Researcher: The target is a transthyretin/hydroxyisourate hydrolase domain-containing protein from Pseudomonadota: MPIISSHILDSVNGCHAAGIRVACSRLQPSGDREKVTDTQADESGRITITVDTTQDAQGTRYELVFFTREYFSQRPDNDHTKPTSPVNESVVHLDLSSVSERCHVPMMISPHSYSLWWSGGNH

The starting binder is a nanobody, numbered sequentially along its chain: EVQLQESGGGLVQAGGSLRLSCAASGSISNFAYMGWYRQAPGKQREVVAVILRSGATLYVDSVKGRFTISRDNAKNTVYLQMNSLKPEDTAVYYCNVDFGDPDRPEEWGKGTLVTVSS

Structure prediction before any mutation:
């Protein structure tokens, strides 16, 4: 059962994004959609999601949604007098068909931008 | 097994420059990123910059345009070039590697002190 993991870094505050909400859904090629989990990053800004892919149809994808605007709105340094960012959430779709053990997708975030990358073995 | 050792810290006047080095002992063949963190007295440790296996670099807002992270793969060493230093950059600087493994997520160096006088 592959593991999806992330480590979310807050570039504004220089900290790990503890408590950021992350949702994972399974998307079938038919258009059917199933929630896998809805979780929060731990105190170190890390998430881990174990996924059962054994029943997946060919072409199944996994969607991660990082609730970045929600996270920043709750920070003590949030300036409520500024307009809210139109970037409500950050989304990535993963193809796990070639993943045997893990897919690590760390992220660095700010209210105006984010960078996401992946690792999962020796490449 | 990976061990990280920082060097290059010291006392510098505001506006000055320093270059930090982090030598890794052992093979680092599988990692998500290497990076630099810092911790000022009485404050939480904060991320400064990260470098990916691809060589791509990311910075926190407070150091963009002043600091440059780089890596020499042949020497298994990561560098932090710090320019236009400010007193608020005073901290112990730590080298870090993130493995992307929930059972062994990261390793840390012992740190090197940077003091920026006004």
């Amino acid at each position: 059962m592959p593991i999806i993991s992330s480590h979310i870094l807050d570039s504004v505050n220089g900290c790990h994004a503890a408590g950021i909400r992350v949702a994972c859904s399974r998307l079938q090629p038919s258009g059917d959609r199933e929630k896998v989990t809805d979780t929060q990053a731990d105190e170190s800004g890390r998430i881990t999601i174990t996924v059962d892919t054994t029943q997946d149809a060919q072409g199944t994808r996994y969607e991660l949604v990082f609730f970045t605007r929600e996270y920043f709105s709750q920070r003590p340094d949030n300036d409520h007098t500024k307009p809210t960012s139109p970037v409500n959430e950050s989304v990535v779709h993963l193809d796990l068909s070639s993943v045997s053990e893990r897919c690590h997708v760390p992220m660095m975030i700010s209210p105006h931008s984010y960078s996401l990358w992946w690792s999962g073995g020796n490449h | 097994e990976v061990q990280l050792q920082e060097s290059g810290g010291g006392l510098v006047q505001a506006g000055g420059s320093l270059r930090l080095s982090c030598a890794a002992s052992g093979s680092i063949s599988n990692f998500a990123y290497m990076g630099w963190y810092r911790q000022a007295p009485g404050k939480q440790r904060e991320v400064v910059a990260v470098i990916l296996r691809s060589g791509a670099t990311l910075y926190v807002d407070s150091v963009k345009g002043r600091f440059t992270i780089s890596r020499d793969n042949a020497k298994n060493t990561v560098y932090l070039q710090m320019n236009s230093l400010k007193p608020e950059d005073t901290a112990v600087y730590y080298c870090n590697v993130d493995f992307g493994d929930p059972d062994r997520p990261e390793e840390w160096g012992k740190g090197t002190l940077v003091t920026v006088s006004s």

Where do they meet?

Modeller: On target strands and neighbouring loops. The binder's CDR1 and CDR2 loops gather around target Leu9, Met108 and Trp117, CDR3 faces target His7, Arg46, Arg102 and His104, and the framework meets target Ser11, Gly14 and His16. All structures and binding effects here are computed, not measured, and may be mistaken.

Researcher: Is the first candidate, Y33I+D98F, predicted to be less sticky?

Modeller: Yes, far less. Binder Tyr33 in CDR1 lies against target Leu9 and Trp117, while Asp98 in CDR3 hydrogen-bonds to target His7 and His104 and pairs with Arg46. Phenylalanine cannot supply those polar bonds, but the candidate has no reliable placement to inspect.

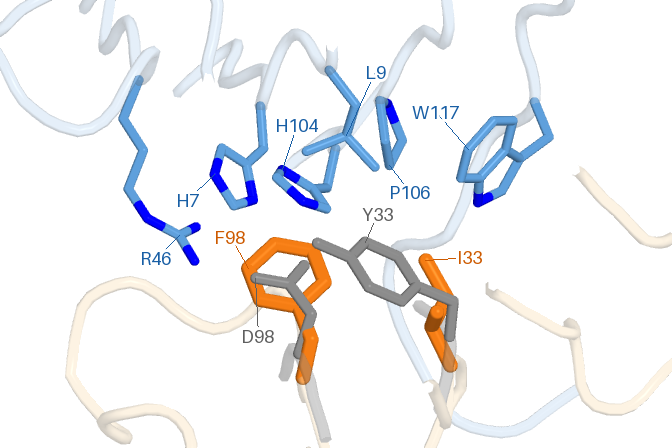
Y33I+D98F overlaid on the earlier pose near target His7, Arg46 and Trp117, with old side chains gray, new ones orange and target residues blue. Only one of the repeated predictions is pictured each time, with dashes for its possible hydrogen bonds; the text goes by what most predictions agree on, which may be fewer bonds.

Researcher: What is the expected outcome of L58V+G100W?

Modeller: Likely much impaired. Shortening Leu58 in CDR2 keeps target Met108 but gives up Ser115 and Trp117. The new CDR3 tryptophan reaches target Arg102, His104 and Ser119, yet binder Ala32 loses its backbone hydrogen bond to target Trp117.

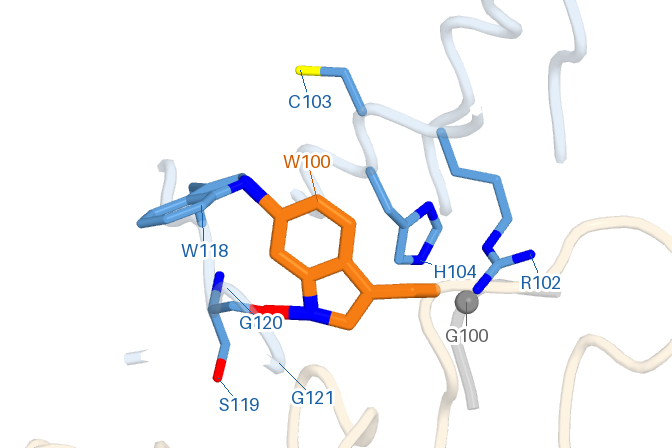
G100W beside target Arg102, His104 and Ser119.

Researcher: Does predicted binding survive A32G+R53H intact?

Modeller: No, it weakens. Binder Gly32 keeps the backbone bond, but His53 in CDR2 loses the arginine's contacts with target Gly121 and His123. That loss or glycine's flexibility could be responsible.

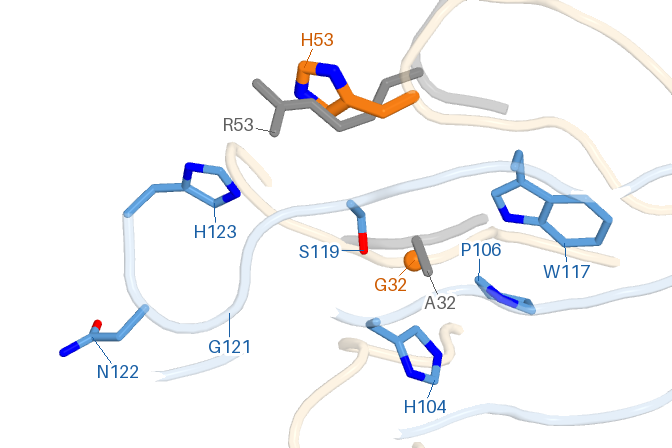
A32G+R53H near target Trp117, Gly121 and His123.

Researcher: Does Y59L+F99W damage the interface?

Modeller: No, it likely benefits binding, and this becomes the parent sequence for subsequent substitutions. The contacts don't explain why: binder position 59 only grazes target Ser11 and Met108, and position 99 has no stable contact before or after. Elsewhere, a hydrogen bond to target Ser11 appears, while bonds to His7 and His104 are lost.

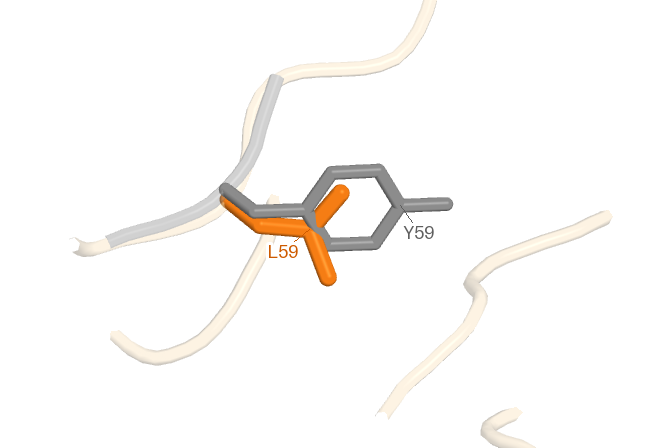
Y59L, with no target residue close enough to draw.

Researcher: Is Y33W+D98Y modelled as less sticky than that parent?

Modeller: Yes, by a wide margin, and its position on the target is uncertain. It removes the charge paired with target Arg46, and larger rings may crowd the area around target His7.

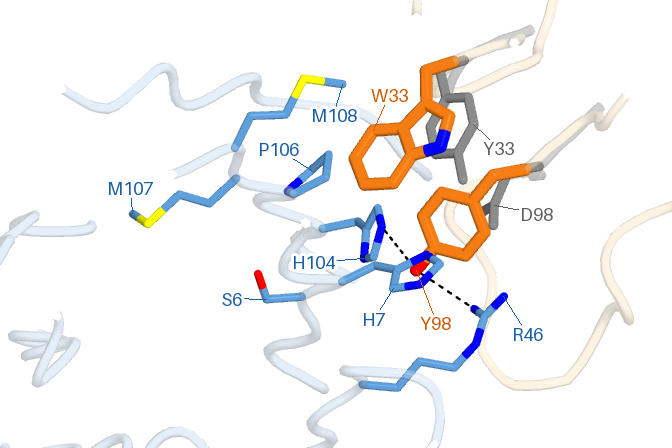
Y33W+D98Y near target His7, Arg46 and Pro106.

Researcher: What is expected from Y33F+D98E?

Modeller: Likely improved binding, so both substitutions carry forward. Binder Phe33 keeps target Leu9 and Trp117 and trades His7 for Pro106, a nonpolar setting suited to a plain ring. Binder Glu98 retains the bonds to target His7 and Arg46 and regains His104, plausibly through its longer reach.

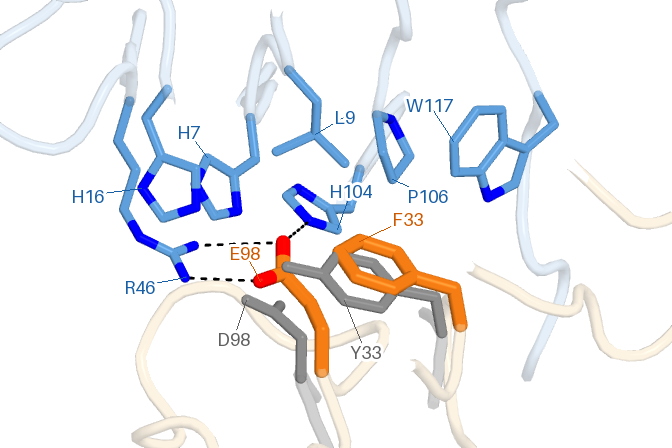
Y33F+D98E among target His7, Arg46, His104 and Pro106.

Researcher: Does modelled binding withstand F33L+E98S?

Modeller: No, it weakens sharply, leaving no trustworthy pose. Leucine probably covers target Leu9, Pro106 and Trp117 less well, and serine has no charge to offer target Arg46.

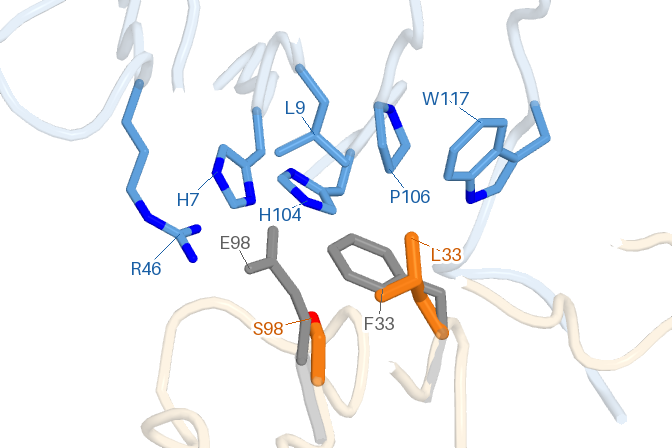
F33L+E98S near target Leu9, Arg46 and Trp117.

Researcher: Does R53Q+D101R harm the interface?

Modeller: No, binding likely holds, and the parent stays. Binder position 53 loses its hydrogen bonds to the target backbone, and Arg101 puts a positive charge beside target Arg102, whose salt bridges disappear. Those contacts appear dispensable.

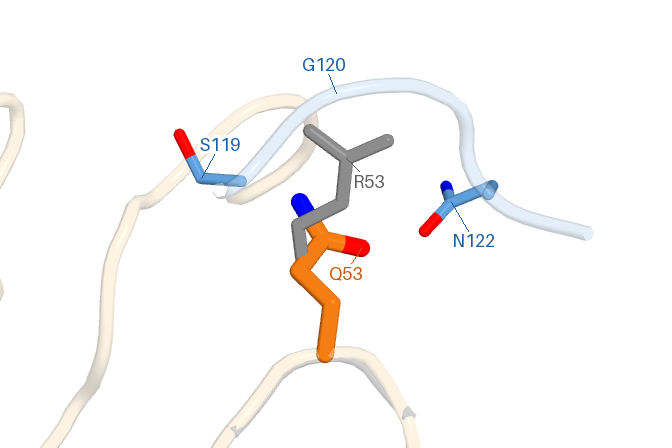
R53Q near target Ser119, Gly120 and Asn122.

Researcher: Is N30S+E98D predicted to loosen the grip?

Modeller: Yes, greatly. Binder Asn30 has only a glancing contact to lose. The shorter Asp98 keeps target His7 and Arg46 but drops His104, suggesting that the acid's length matters, though the substitutions aren't separated.

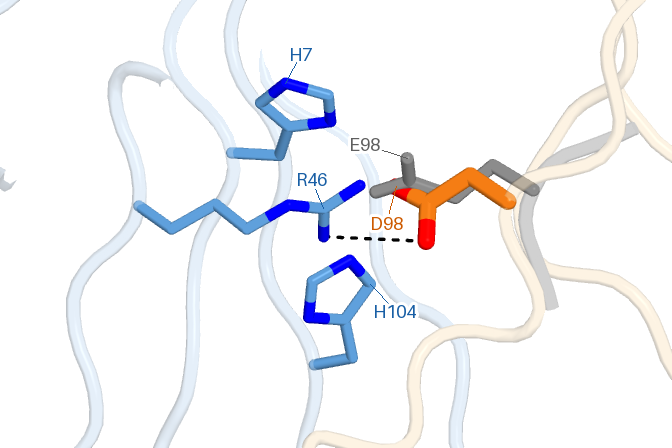
E98D beside target His7, Arg46 and His104.

Researcher: How should A32L+G100D compare with the parent?

Modeller: Likely far weaker. Binder Leu32 gains packing from target His104 to Ser119 but forfeits the backbone bond to Trp117. Binder Asp100 bonds to target Ser119 as Arg53 lets go of it. Added contacts may come at the cost of loop fit.

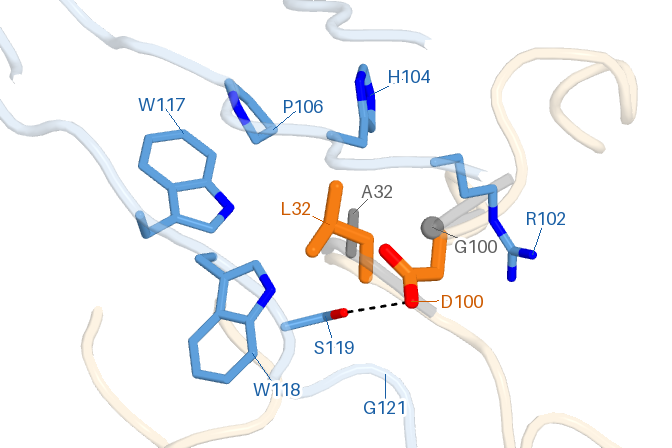
A32L+G100D near target His104, Trp117 and Ser119.

Researcher: Does computed binding come through L52F+L58I intact?

Modeller: No, it falls steeply. The parent's CDR2 leucines both rest on target Trp117, with Leu58 also covering target Met108 and Ser115. The replacements are hydrophobic too, so shape may matter, but no dependable pose shows how.

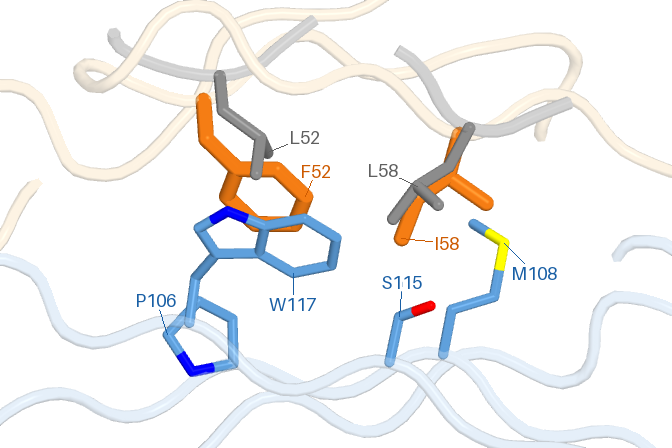
L52F+L58I near target Met108, Ser115 and Trp117.

Researcher: Does N30R+A32M hurt the interface?

Modeller: Yes, binding likely suffers. Binder Arg30 gains a hydrogen bond to target Asn122, while Met32 touches target His104 and moves its backbone bond from Trp117 to Ser119. The extra bulk may shift CDR1.

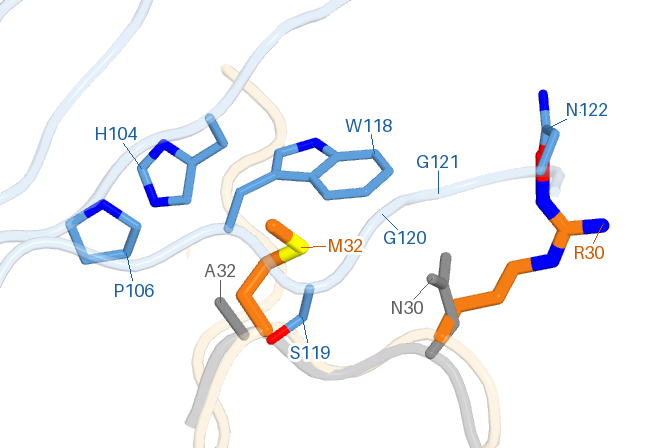
N30R+A32M near target His104, Ser119 and Asn122.

Researcher: Is F33Y+W99F expected to be less sticky?

Modeller: No, about equally sticky, and the parent stays. Binder Tyr33 keeps the ring's packing and bonds to target His7. Binder Phe99 makes a backbone bond to target Arg102, which loses its salt bridges. Either ring seems acceptable at 33.

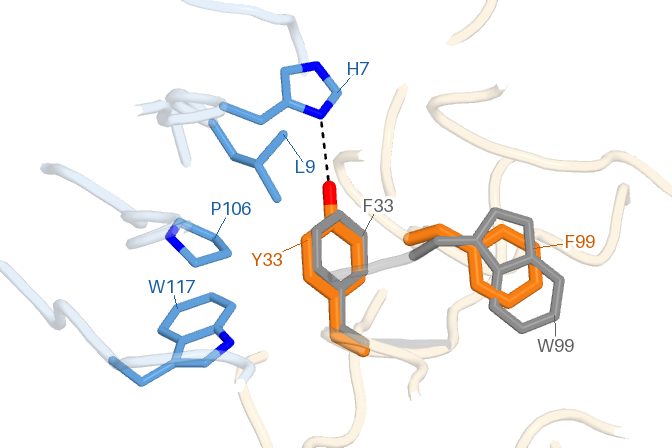
F33Y+W99F with target His7, Leu9, Pro106 and Trp117.

Researcher: What is the forecast for A32S+L52F?

Modeller: Likely severely impaired binding. Binder Ser32 loses the backbone bond to target Trp117, while Phe52 still leans on that tryptophan. The lost bond, the bulkier ring or both could be responsible.

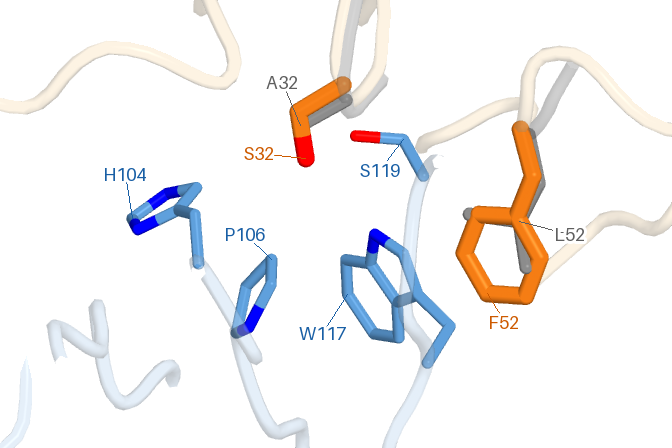
A32S+L52F near target Pro106, Trp117 and Ser119.

Researcher: Does predicted binding survive L59F+D101N?

Modeller: Yes, essentially intact, so the parent is unchanged. Binder position 59 remains peripheral, and Asn101 gives up the salt bridge to target Arg102, again suggesting that this pairing adds little.

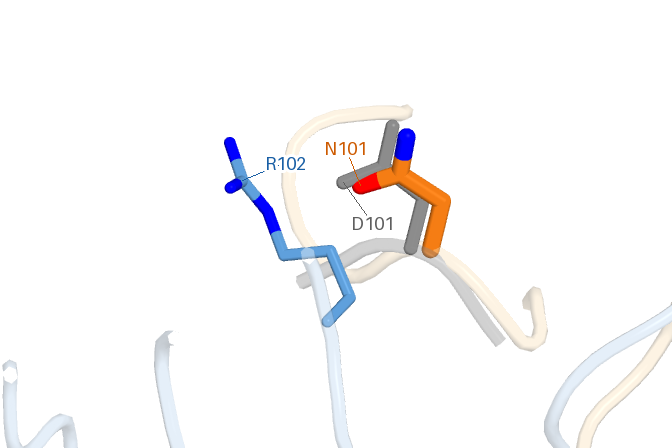
D101N beside target Arg102.

Researcher: Does V50K+L52I damage the interface?

Modeller: Yes, binding likely suffers badly, and the candidate cannot be placed with confidence. Binder Val50 sits at the edge of target Leu9 and Met108, probably a poor place for a charge. Isoleucine's branching may also alter the fit against target Trp117.

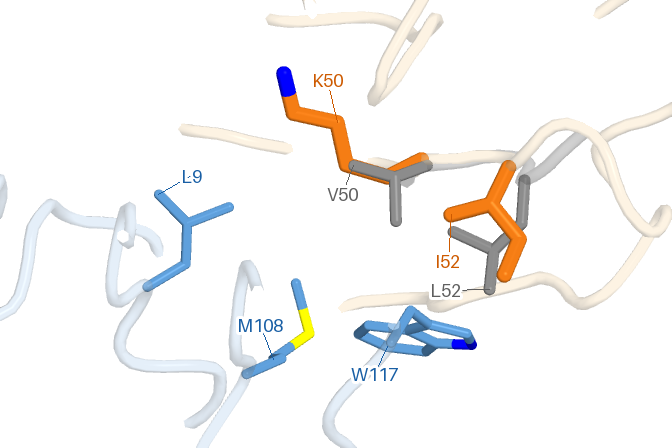
V50K+L52I near target Leu9, Met108 and Trp117.

Researcher: Is L52Q+G100Q predicted to be less sticky?

Modeller: No, stickier, and it becomes the parent sequence. Binder Gln52 still lies against target Trp117. Where glycine scarcely reaches, Gln100 hydrogen-bonds to the backbone of target His104 and Ser119, and binder Ala32 adds a bond to that serine. Glutamine's long, neutral amide may bridge this gap better than tryptophan or aspartate, though neither substitution is tested alone.

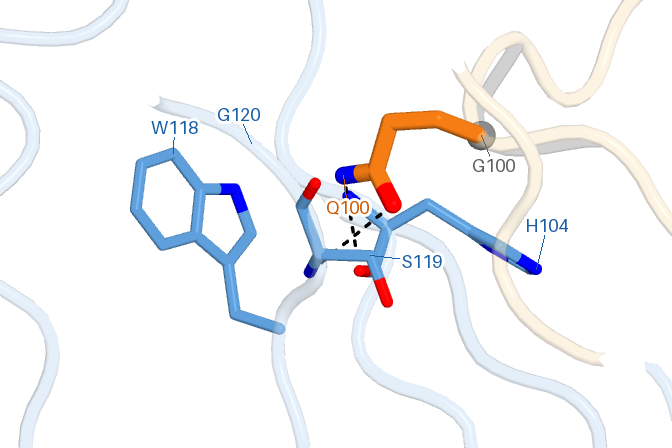
G100Q beside target His104, Trp118 and Ser119.

Researcher: What outcome is expected for Q52Y+D103W?

Modeller: Likely much impaired, with no credible pose. A bulky ring replaces glutamine beside target Trp117, and CDR3 loses an acid paired with target Arg102. Since that salt bridge seems expendable in other candidates, crowding is the more plausible cause.

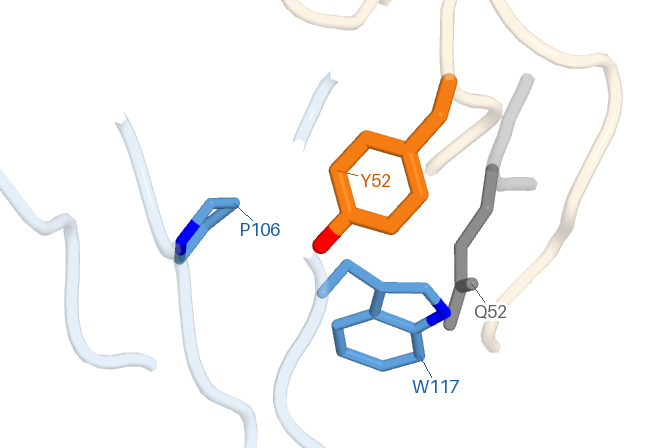
Q52Y near target Pro106 and Trp117.

Researcher: Which design comes out best overall?

Modeller: The one carrying Y33F+L52Q+Y59L+D98E+F99W+G100Q, which has a confidently modelled interface and is predicted to bind far better than the start: EVQLQESGGGLVQAGGSLRLSCAASGSISNFAFMGWYRQAPGKQREVVAVIQRSGATLLVDSVKGRFTISRDNAKNTVYLQMNSLKPEDTAVYYCNVEWQDPDRPEEWGKGTLVTVSS

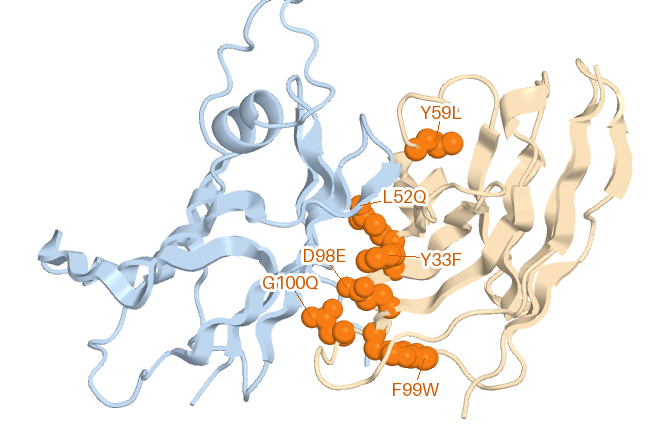
The final complex, with the target pale blue, the binder pale orange and side chains that differ from the start as orange spheres.

Researcher: What does this target want from a binder?

Modeller: The predictions favor phenylalanine or tyrosine at binder position 33, against target Leu9, Pro106 and Trp117, and glutamate at 98, joining target His7, Arg46 and His104. Around target Trp117 they favor binder Ala32, Leu58 and glutamine or leucine at 52, with Gln100 reaching the target backbone. The framework contacts of binder Tyr37, Val47 and Asp61 persist but are untested.

They disfavor replacing the acid at 98 or the alanine at 32, aromatic rings at 52, beta-branched residues at 58, lysine at 50, and tryptophan or aspartate at 100. Binder positions 53 and 101 look more forgiving. Because every candidate pairs two substitutions, each single-position preference remains an inference.